The target is a DUF538 domain-containing protein from flowering plants (Magnoliopsida), possibly a single domain of it. The binding site spans several strands and loops rich in hydrophobic residues.

Target sequence: MSLNTILTWSLVFFLFLTVSDQKPTAYDAVKSYNLPPGILPKGVVDYELNPKTGDFKVYFNGTCDFSIQSYQLKYKSTISGVISAGQVKNLKGVSVKVLFFWVNIVEVSLDGGDLDFSVGIASASFPAVDFEESPQCGCGFDCNGLLFSS

The binder is a 126-residue nanobody, starting from this sequence: AVQLQASGGGFVQPGGSLRLSCAASGFLPNVVLSGWFRQAPGKEREFVSAILLSNDNTYYADSVKGRFTISRDNSKNTVYLQMNSLRAEDTATYYCARVAFPSARGGGKAGNLIVWGQGTQVTVSS

Folding the sequences together gives this model.
Amino acid sequence: MSLNTILTWSLVFFLFLTVSDQKPTAYDAVKSYNLPPGILPKGVVDYELNPKTGDFKVYFNGTCDFSIQSYQLKYKSTISGVISAGQVKNLKGVSVKVLFFWVNIVEVSLDGGDLDFSVGIASASFPAVDFEESPQCGCGFDCNGLLFSS
Amino acid sequence: AVQLQASGGGFVQPGGSLRLSCAASGFLPNVVLSGWFRQAPGKEREFVSAILLSNDNTYYADSVKGRFTISRDNSKNTVYLQMNSLRAEDTATYYCARVAFPSARGGGKAGNLIVWGQGTQVTVSS
């Protein structure tokens, strides 16, 4: 056995250990399910995930409101659901404004390059690539728009 | 194109009842909510009632709670407003509406799409 073979396996093993031993962020966990991290706004404080069932809870410091393309969204300080490859079901704590009412978003799924946000019987679709970055509370994705509009 | 047809208006004495119907013809995908609004002469259009289609939760303006009941019949694509104990201040043109999310298929536009029916007149008078 050559010293280079031992060192090579040690470096590969160290890389796997550093990836697997690091505490993944909530955004990394979302990506590991083949979903864009932007389904979570910035500001996650902590999260819980059961990898066997996909049951999760995500914690924020407070309510997070922002707009995406004229849709007004609200994330409560705690959201929960069941995550699986390309999908979040039984979502709680996320709502979209319809007229005067906040309607719960119950499912988010990736479908052919689109990210679908479903309220059950109806859904809104967005290009999934727009969610490669996480929106900010308040300004959403249009945080640089303040500079352009002034 | 989807069209909403409101019917069931008319003249009624105070304390009377009317049942409004709003039938949809044509196809409108991604409907989230159906509702009723009203407008009296010289006043702004105001919310009356809504039903959320995902779970049948109902909502009412304070002025109509306990007197009006919204319901729907999915098999007929129709939404109803049962109006009981009518008062003179309920006199208005009543409009039904449906709110949808723009779908990706038809050149979708961001934001809520509101489709309005033609109004039906309700007159409550002695």

Numbering runs sequentially along each chain rather than following an antibody scheme, and all mutations are in the binder. Each variant is compared with the parent sequence, the best design up to that point. The structures and binding outcomes are all predictions, with no experimental measurements behind them.

## Variant 1: G111L

Q: G111 in CDR3 hydrogen-bonds through its backbone to target Q69 and Y71. What does G111L do?

A: Predicted affinity decreases, so the parent sequence stays. Leucine only grazes target S70 and Y71, the hydrogen bonds disappear, and binder N112 and I114 lose contacts too. The loop may need glycine's flexibility or small size here.

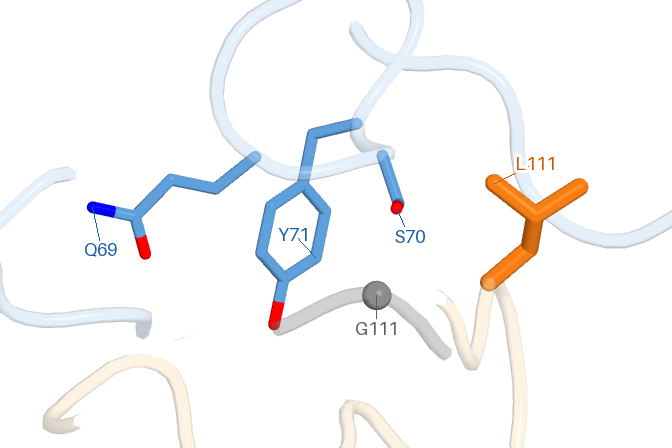
G111L beside target Q69, S70 and Y71, with the old residue gray, the new one orange and the target's residues blue. These views use one predicted model apiece and draw its polar contacts as dashes; the text counts only contacts that most of the models share.

## Variant 2: K109T

Q: K109 in CDR3 has no consistent contact with the target. How does K109T fare?

A: The mutation is predicted to be harmless, but is not kept. The threonine's backbone bonds to target S70 and binder P102 meets target Y71, while binder A110 leaves target Q69. These changes may cancel out.

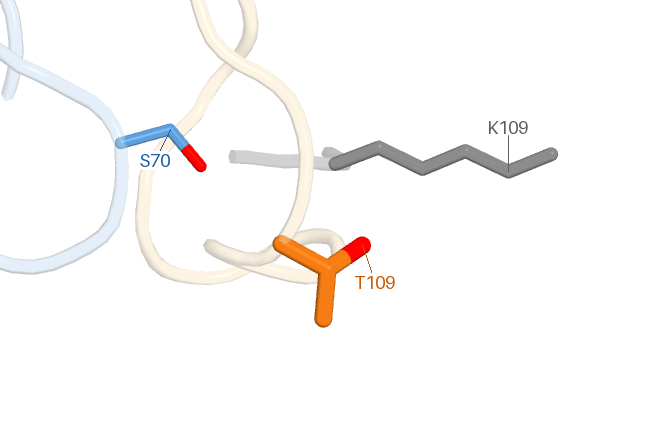
K109T near target S70, with the old binder superimposed on the new pose.

## Variant 3: F101Y

Q: Binder F101 in CDR3 nestles among target Y71, V98, V119, A122 and S123. What follows when F101Y adds a hydroxyl?

A: The modelled interface deteriorates sharply, and phenylalanine stays. No reliable binding pose emerges. A plausible cause is the cost of burying a polar group in a largely hydrophobic pocket.

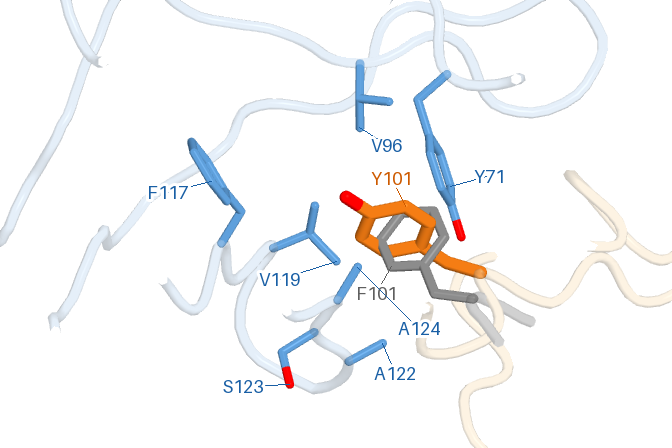
F101Y among target Y71, V96, F117, V119 and A122.

## Variant 4: A110G and N112L

Q: In CDR3, A110 rests against target Q69, and N112 hydrogen-bonds to the backbone of target K97. What do A110G and N112L do together?

A: Predicted affinity increases, and both enter the parent sequence. Binder L112 packs against target Y71 and V98, G110 merely brushes target S70, and I114 loses target L99. The new hydrophobic packing may outweigh the lost bond, though neither mutation is tested alone.

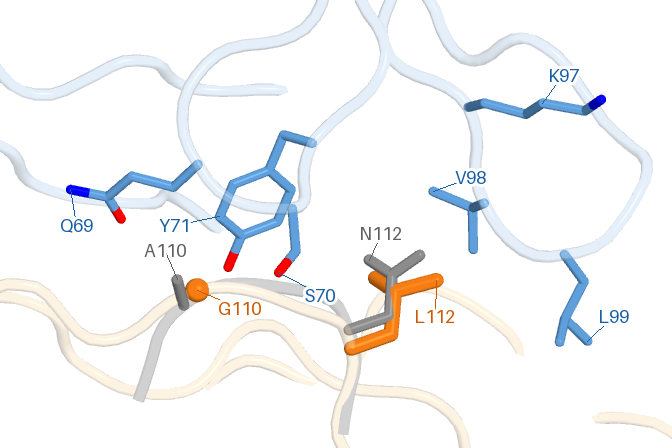
A110G and N112L with target Q69, S70, Y71, K97, V98 and L99.

## Variant 5: N30S and G111D

Q: N30 in CDR1 touches target A122 and bonds to the backbone of target S123, while G111 in CDR3 now only skims target S70 and Y71. How does N30S with G111D compare?

A: The pair is disfavored by the calculation and dropped. Serine keeps the packing but loses the bond to target S123. Binder D111 and G110 bond to target S70, and V99 loses target V98. Either the shortened side chain or the loss of glycine could be responsible.

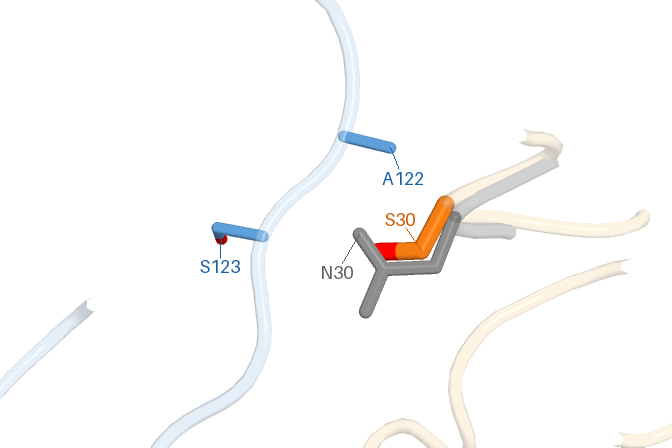
N30S beside target A122 and S123.

## Variant 6: S54V

Q: S54 in CDR2 lies against target I121. What is the effect of S54V?

A: It is predicted to boost binding and is carried forward. Valine also contacts target I121, and its nonpolar branches probably suit isoleucine better than a hydroxyl does. Packing shifts elsewhere, with binder L33, L52 and Y59 gaining contacts as F47 and V99 lose some.

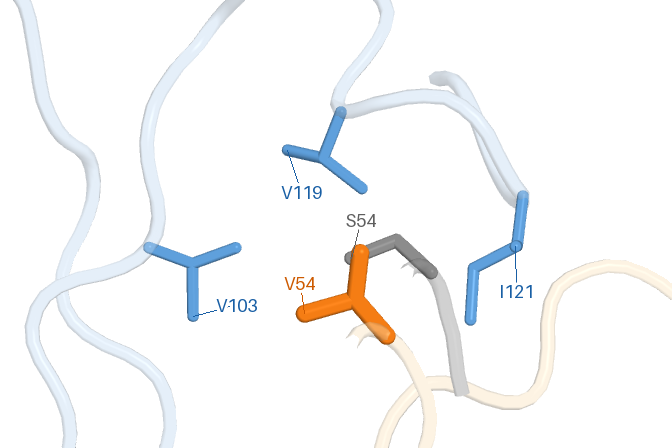
S54V with target V103, V119 and I121.

## Variant 7: F101Y

Q: In the updated parent sequence, binder F101 touches target Y71, V98, V119, A122, S123 and A124. How does F101Y fare here?

A: Predicted affinity decreases steeply, and the mutation is discarded. Tyrosine occupies the pocket but loses target V98, and binder G106 loses its backbone bond to target S125. The hydroxyl probably fits these nonpolar surroundings poorly.

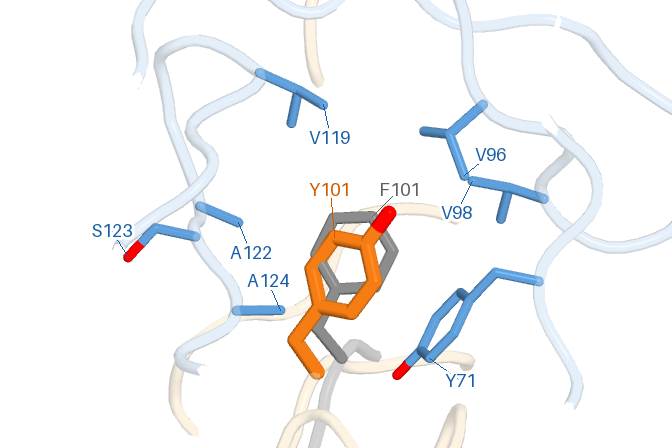
F101Y amid target Y71, V98, V119, A122, S123 and A124.

## Variant 8: Y59R

Q: Y59 in CDR2 leans on target F100 and F101. What happens with Y59R?

A: Predicted affinity is about the same, so tyrosine stays. Arginine still packs against target F101 and bonds to the backbone of target F100, perhaps compensating for the lost ring. Elsewhere, binder R105 gains salt bridges to target D111 and D116, and CDR3 trades a backbone bond to target S125 for one to Q69.

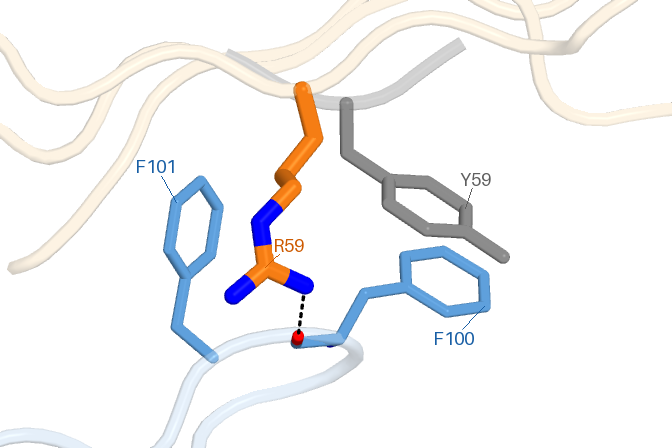
Y59R next to target F100 and F101.

## Variant 9: N57W

Q: N57 in CDR2 contacts target F101. What does the much bulkier N57W do?

A: The calculation shows no clear preference, and the parent sequence stands. Tryptophan touches the same target residue and finds no new partner, so its extra surface seems to go unused.

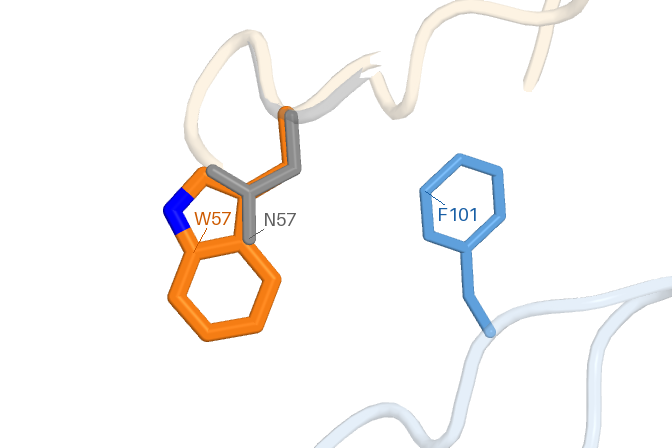
N57W beside target F101.

## Variant 10: P102E

Q: P102 in CDR3 makes only glancing contact with target Y71. How does P102E compare?

A: The modelled interface improves, and P102E joins the parent sequence. The new residue's backbone hydrogen-bonds to target Y71. Binder N30, V54 and F101 gain packing on target S123, V103 and V96, respectively, although contacts with target A124 and S125 are lost. Removing proline frees a backbone NH and loosens the loop, which may explain the gain.

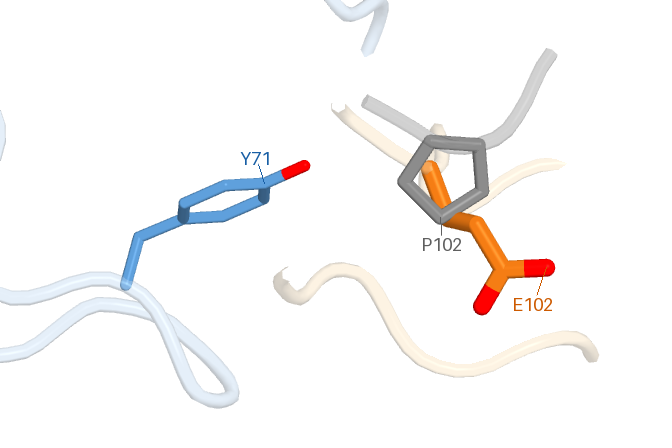
P102E beside target Y71.

## Variant 11: V31Q and F101Y

Q: V31 in CDR1 scarcely reaches target I121 and A122, while binder F101 fills its pocket, now including target V96. What do V31Q and F101Y do together?

A: They are predicted to diminish binding greatly, and neither is kept. Glutamine remains peripheral and tyrosine keeps the pocket contacts, but binder V54 loses target V103 and G110 loses a bond to target Q69. Given its effect alone, F101Y is the likelier cause.

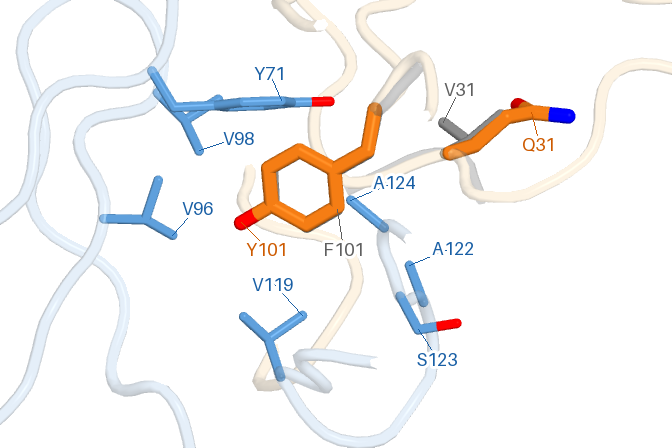
V31Q and F101Y with target Y71, V96, V98, V119 and A122.

## Variant 12: Y59L

Q: Binder Y59 now rests on target F101 alone. What is the effect of Y59L?

A: Predicted binding hardly changes, and tyrosine is retained. Leucine reaches both target F100 and F101. Together with Y59R, this suggests that the position can pack adequately without an aromatic ring.

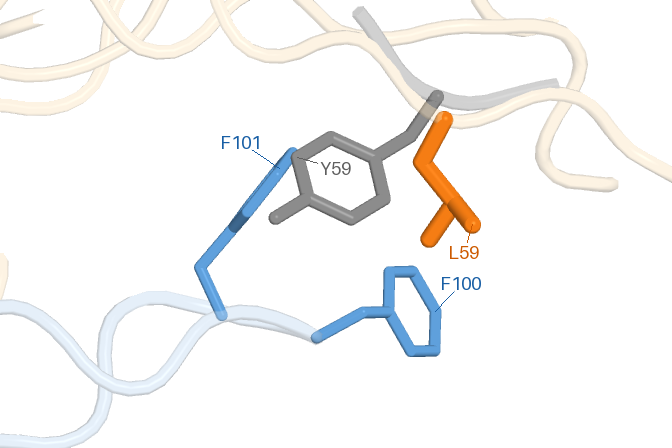
Y59L against target F100 and F101.

## Variant 13: F101H

Q: Binder F101 contacts target Y71, V96, V98, V119, A122 and S123. How does the smaller ring of F101H fare?

A: It is strongly disfavored by the calculation and set aside. The binder cannot be placed with confidence. Histidine is more polar than phenylalanine and is probably a poor partner for the pocket's valines.

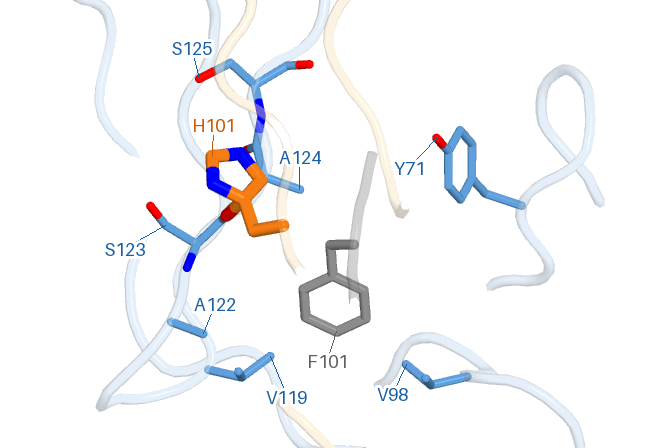
F101H among target Y71, V98, V119, A122 and S123.

## Variant 14: E102L

Q: Binder E102 hydrogen-bonds through its backbone to target Y71. What happens when E102L removes the charge?

A: The mutation is predicted to be neutral, and glutamate stays. Leucine makes the same backbone bond, which suggests that the earlier gain comes from removing proline rather than from adding a charge.

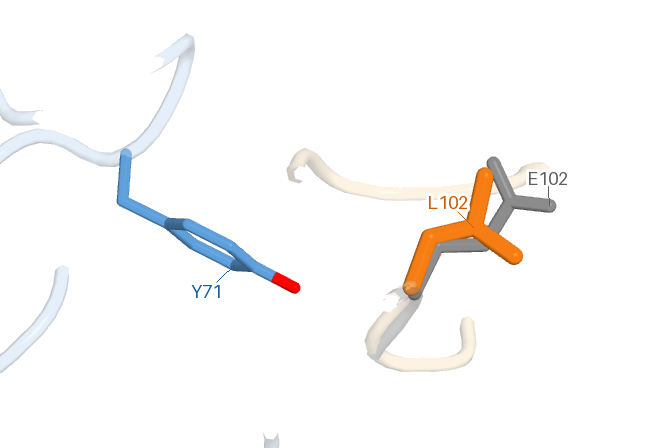
E102L next to target Y71.

## Variant 15: S103L

Q: S103 in CDR3 sits against target S125 and hydrogen-bonds to its backbone. What does S103L do?

A: It is predicted to be harmful, so serine remains. Leucine finds no lasting contact, and packing is reshuffled elsewhere. The target's strand probably suits a small hydroxyl that can bond to it, something leucine cannot supply.

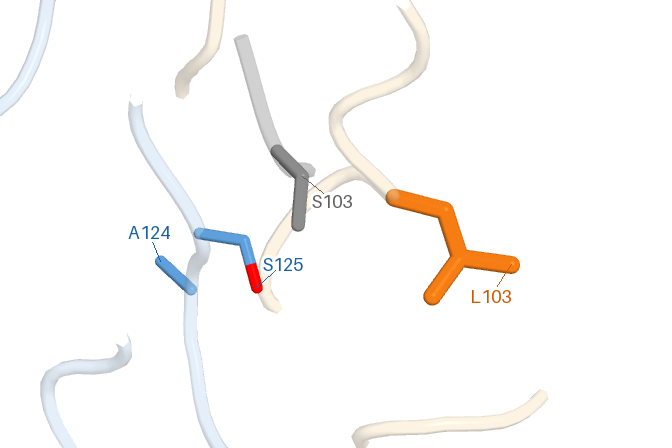
S103L near target A124 and S125.

## Variant 16: L52W

Q: L52 in CDR2 packs against target F101 and V103. How does L52W compare?

A: The modelled interface deteriorates, and leucine is kept. Tryptophan holds target V103 and reaches V98 but loses target F101, while binder V54 loses target V103. The large ring may crowd an already well-filled patch.

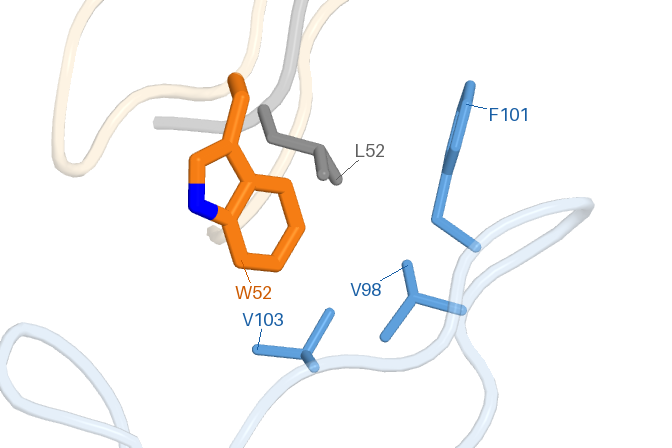
L52W with target V98, F101 and V103.

## Variant 17: F101Y

Q: With E102 beside it, binder F101 touches target Y71, V96, V98, V119, A122 and S123. What does F101Y alone do in this setting?

A: Predicted affinity decreases by a wide margin, and the parent sequence stands. Tyrosine touches the same residues, so the contacts do not explain the result. A buried hydroxyl remains a reasonable suspect.

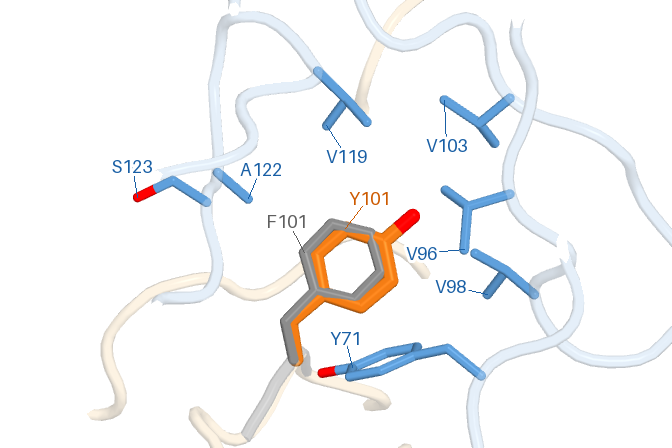
F101Y surrounded by target Y71, V96, V98, V103, V119, A122 and S123.

## The best design

The best design carries S54V, P102E, A110G and N112L. The calculation favors it strongly over the start and models its interface with confidence.

Final sequence: AVQLQASGGGFVQPGGSLRLSCAASGFLPNVVLSGWFRQAPGKEREFVSAILLVNDNTYYADSVKGRFTISRDNSKNTVYLQMNSLRAEDTATYYCARVAFESARGGGKGGLLIVWGQGTQVTVSS

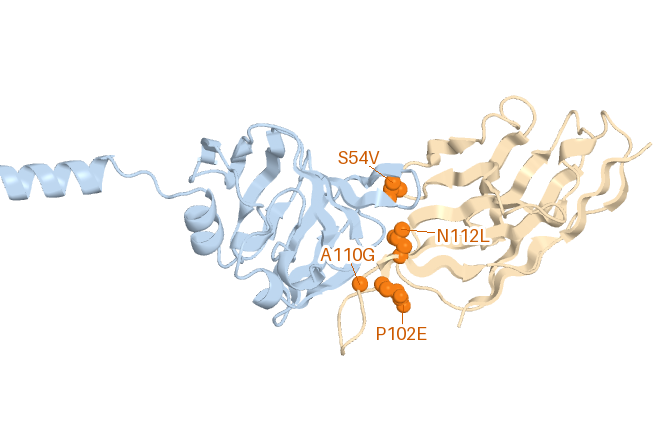
The whole final complex, with the target pale blue, the binder pale orange and the side chains that differ from the start as orange spheres.

## What this target wants

Above all, the predictions favor phenylalanine at binder position 101, in the pocket formed by target Y71, V96, V98, V119, A122 and S123. Around it they favor moderately sized hydrophobic side chains: binder L52 on target F101 and V103, and binder V54 on target V103, V119 and I121. Binder L112, favored together with G110, covers target V98. Binder V32, L33, F47 and V99 also pack along target residues 98 to 101, though no variant tests them.

Hydrogen bonds frame this core. The models favor a non-proline residue at binder position 102, serine at 103 to bond with target S125, and glycine at 111. Binder N30 and A104 bond to the backbone of target S123 and S125, and binder R105 forms a salt bridge with target D114.

Binder positions 57, 59 and 109 tolerate the mutations tried, with no predicted gain. The calculation disfavors added bulk at 52, 103 and 111 and, most strongly, a more polar ring at 101.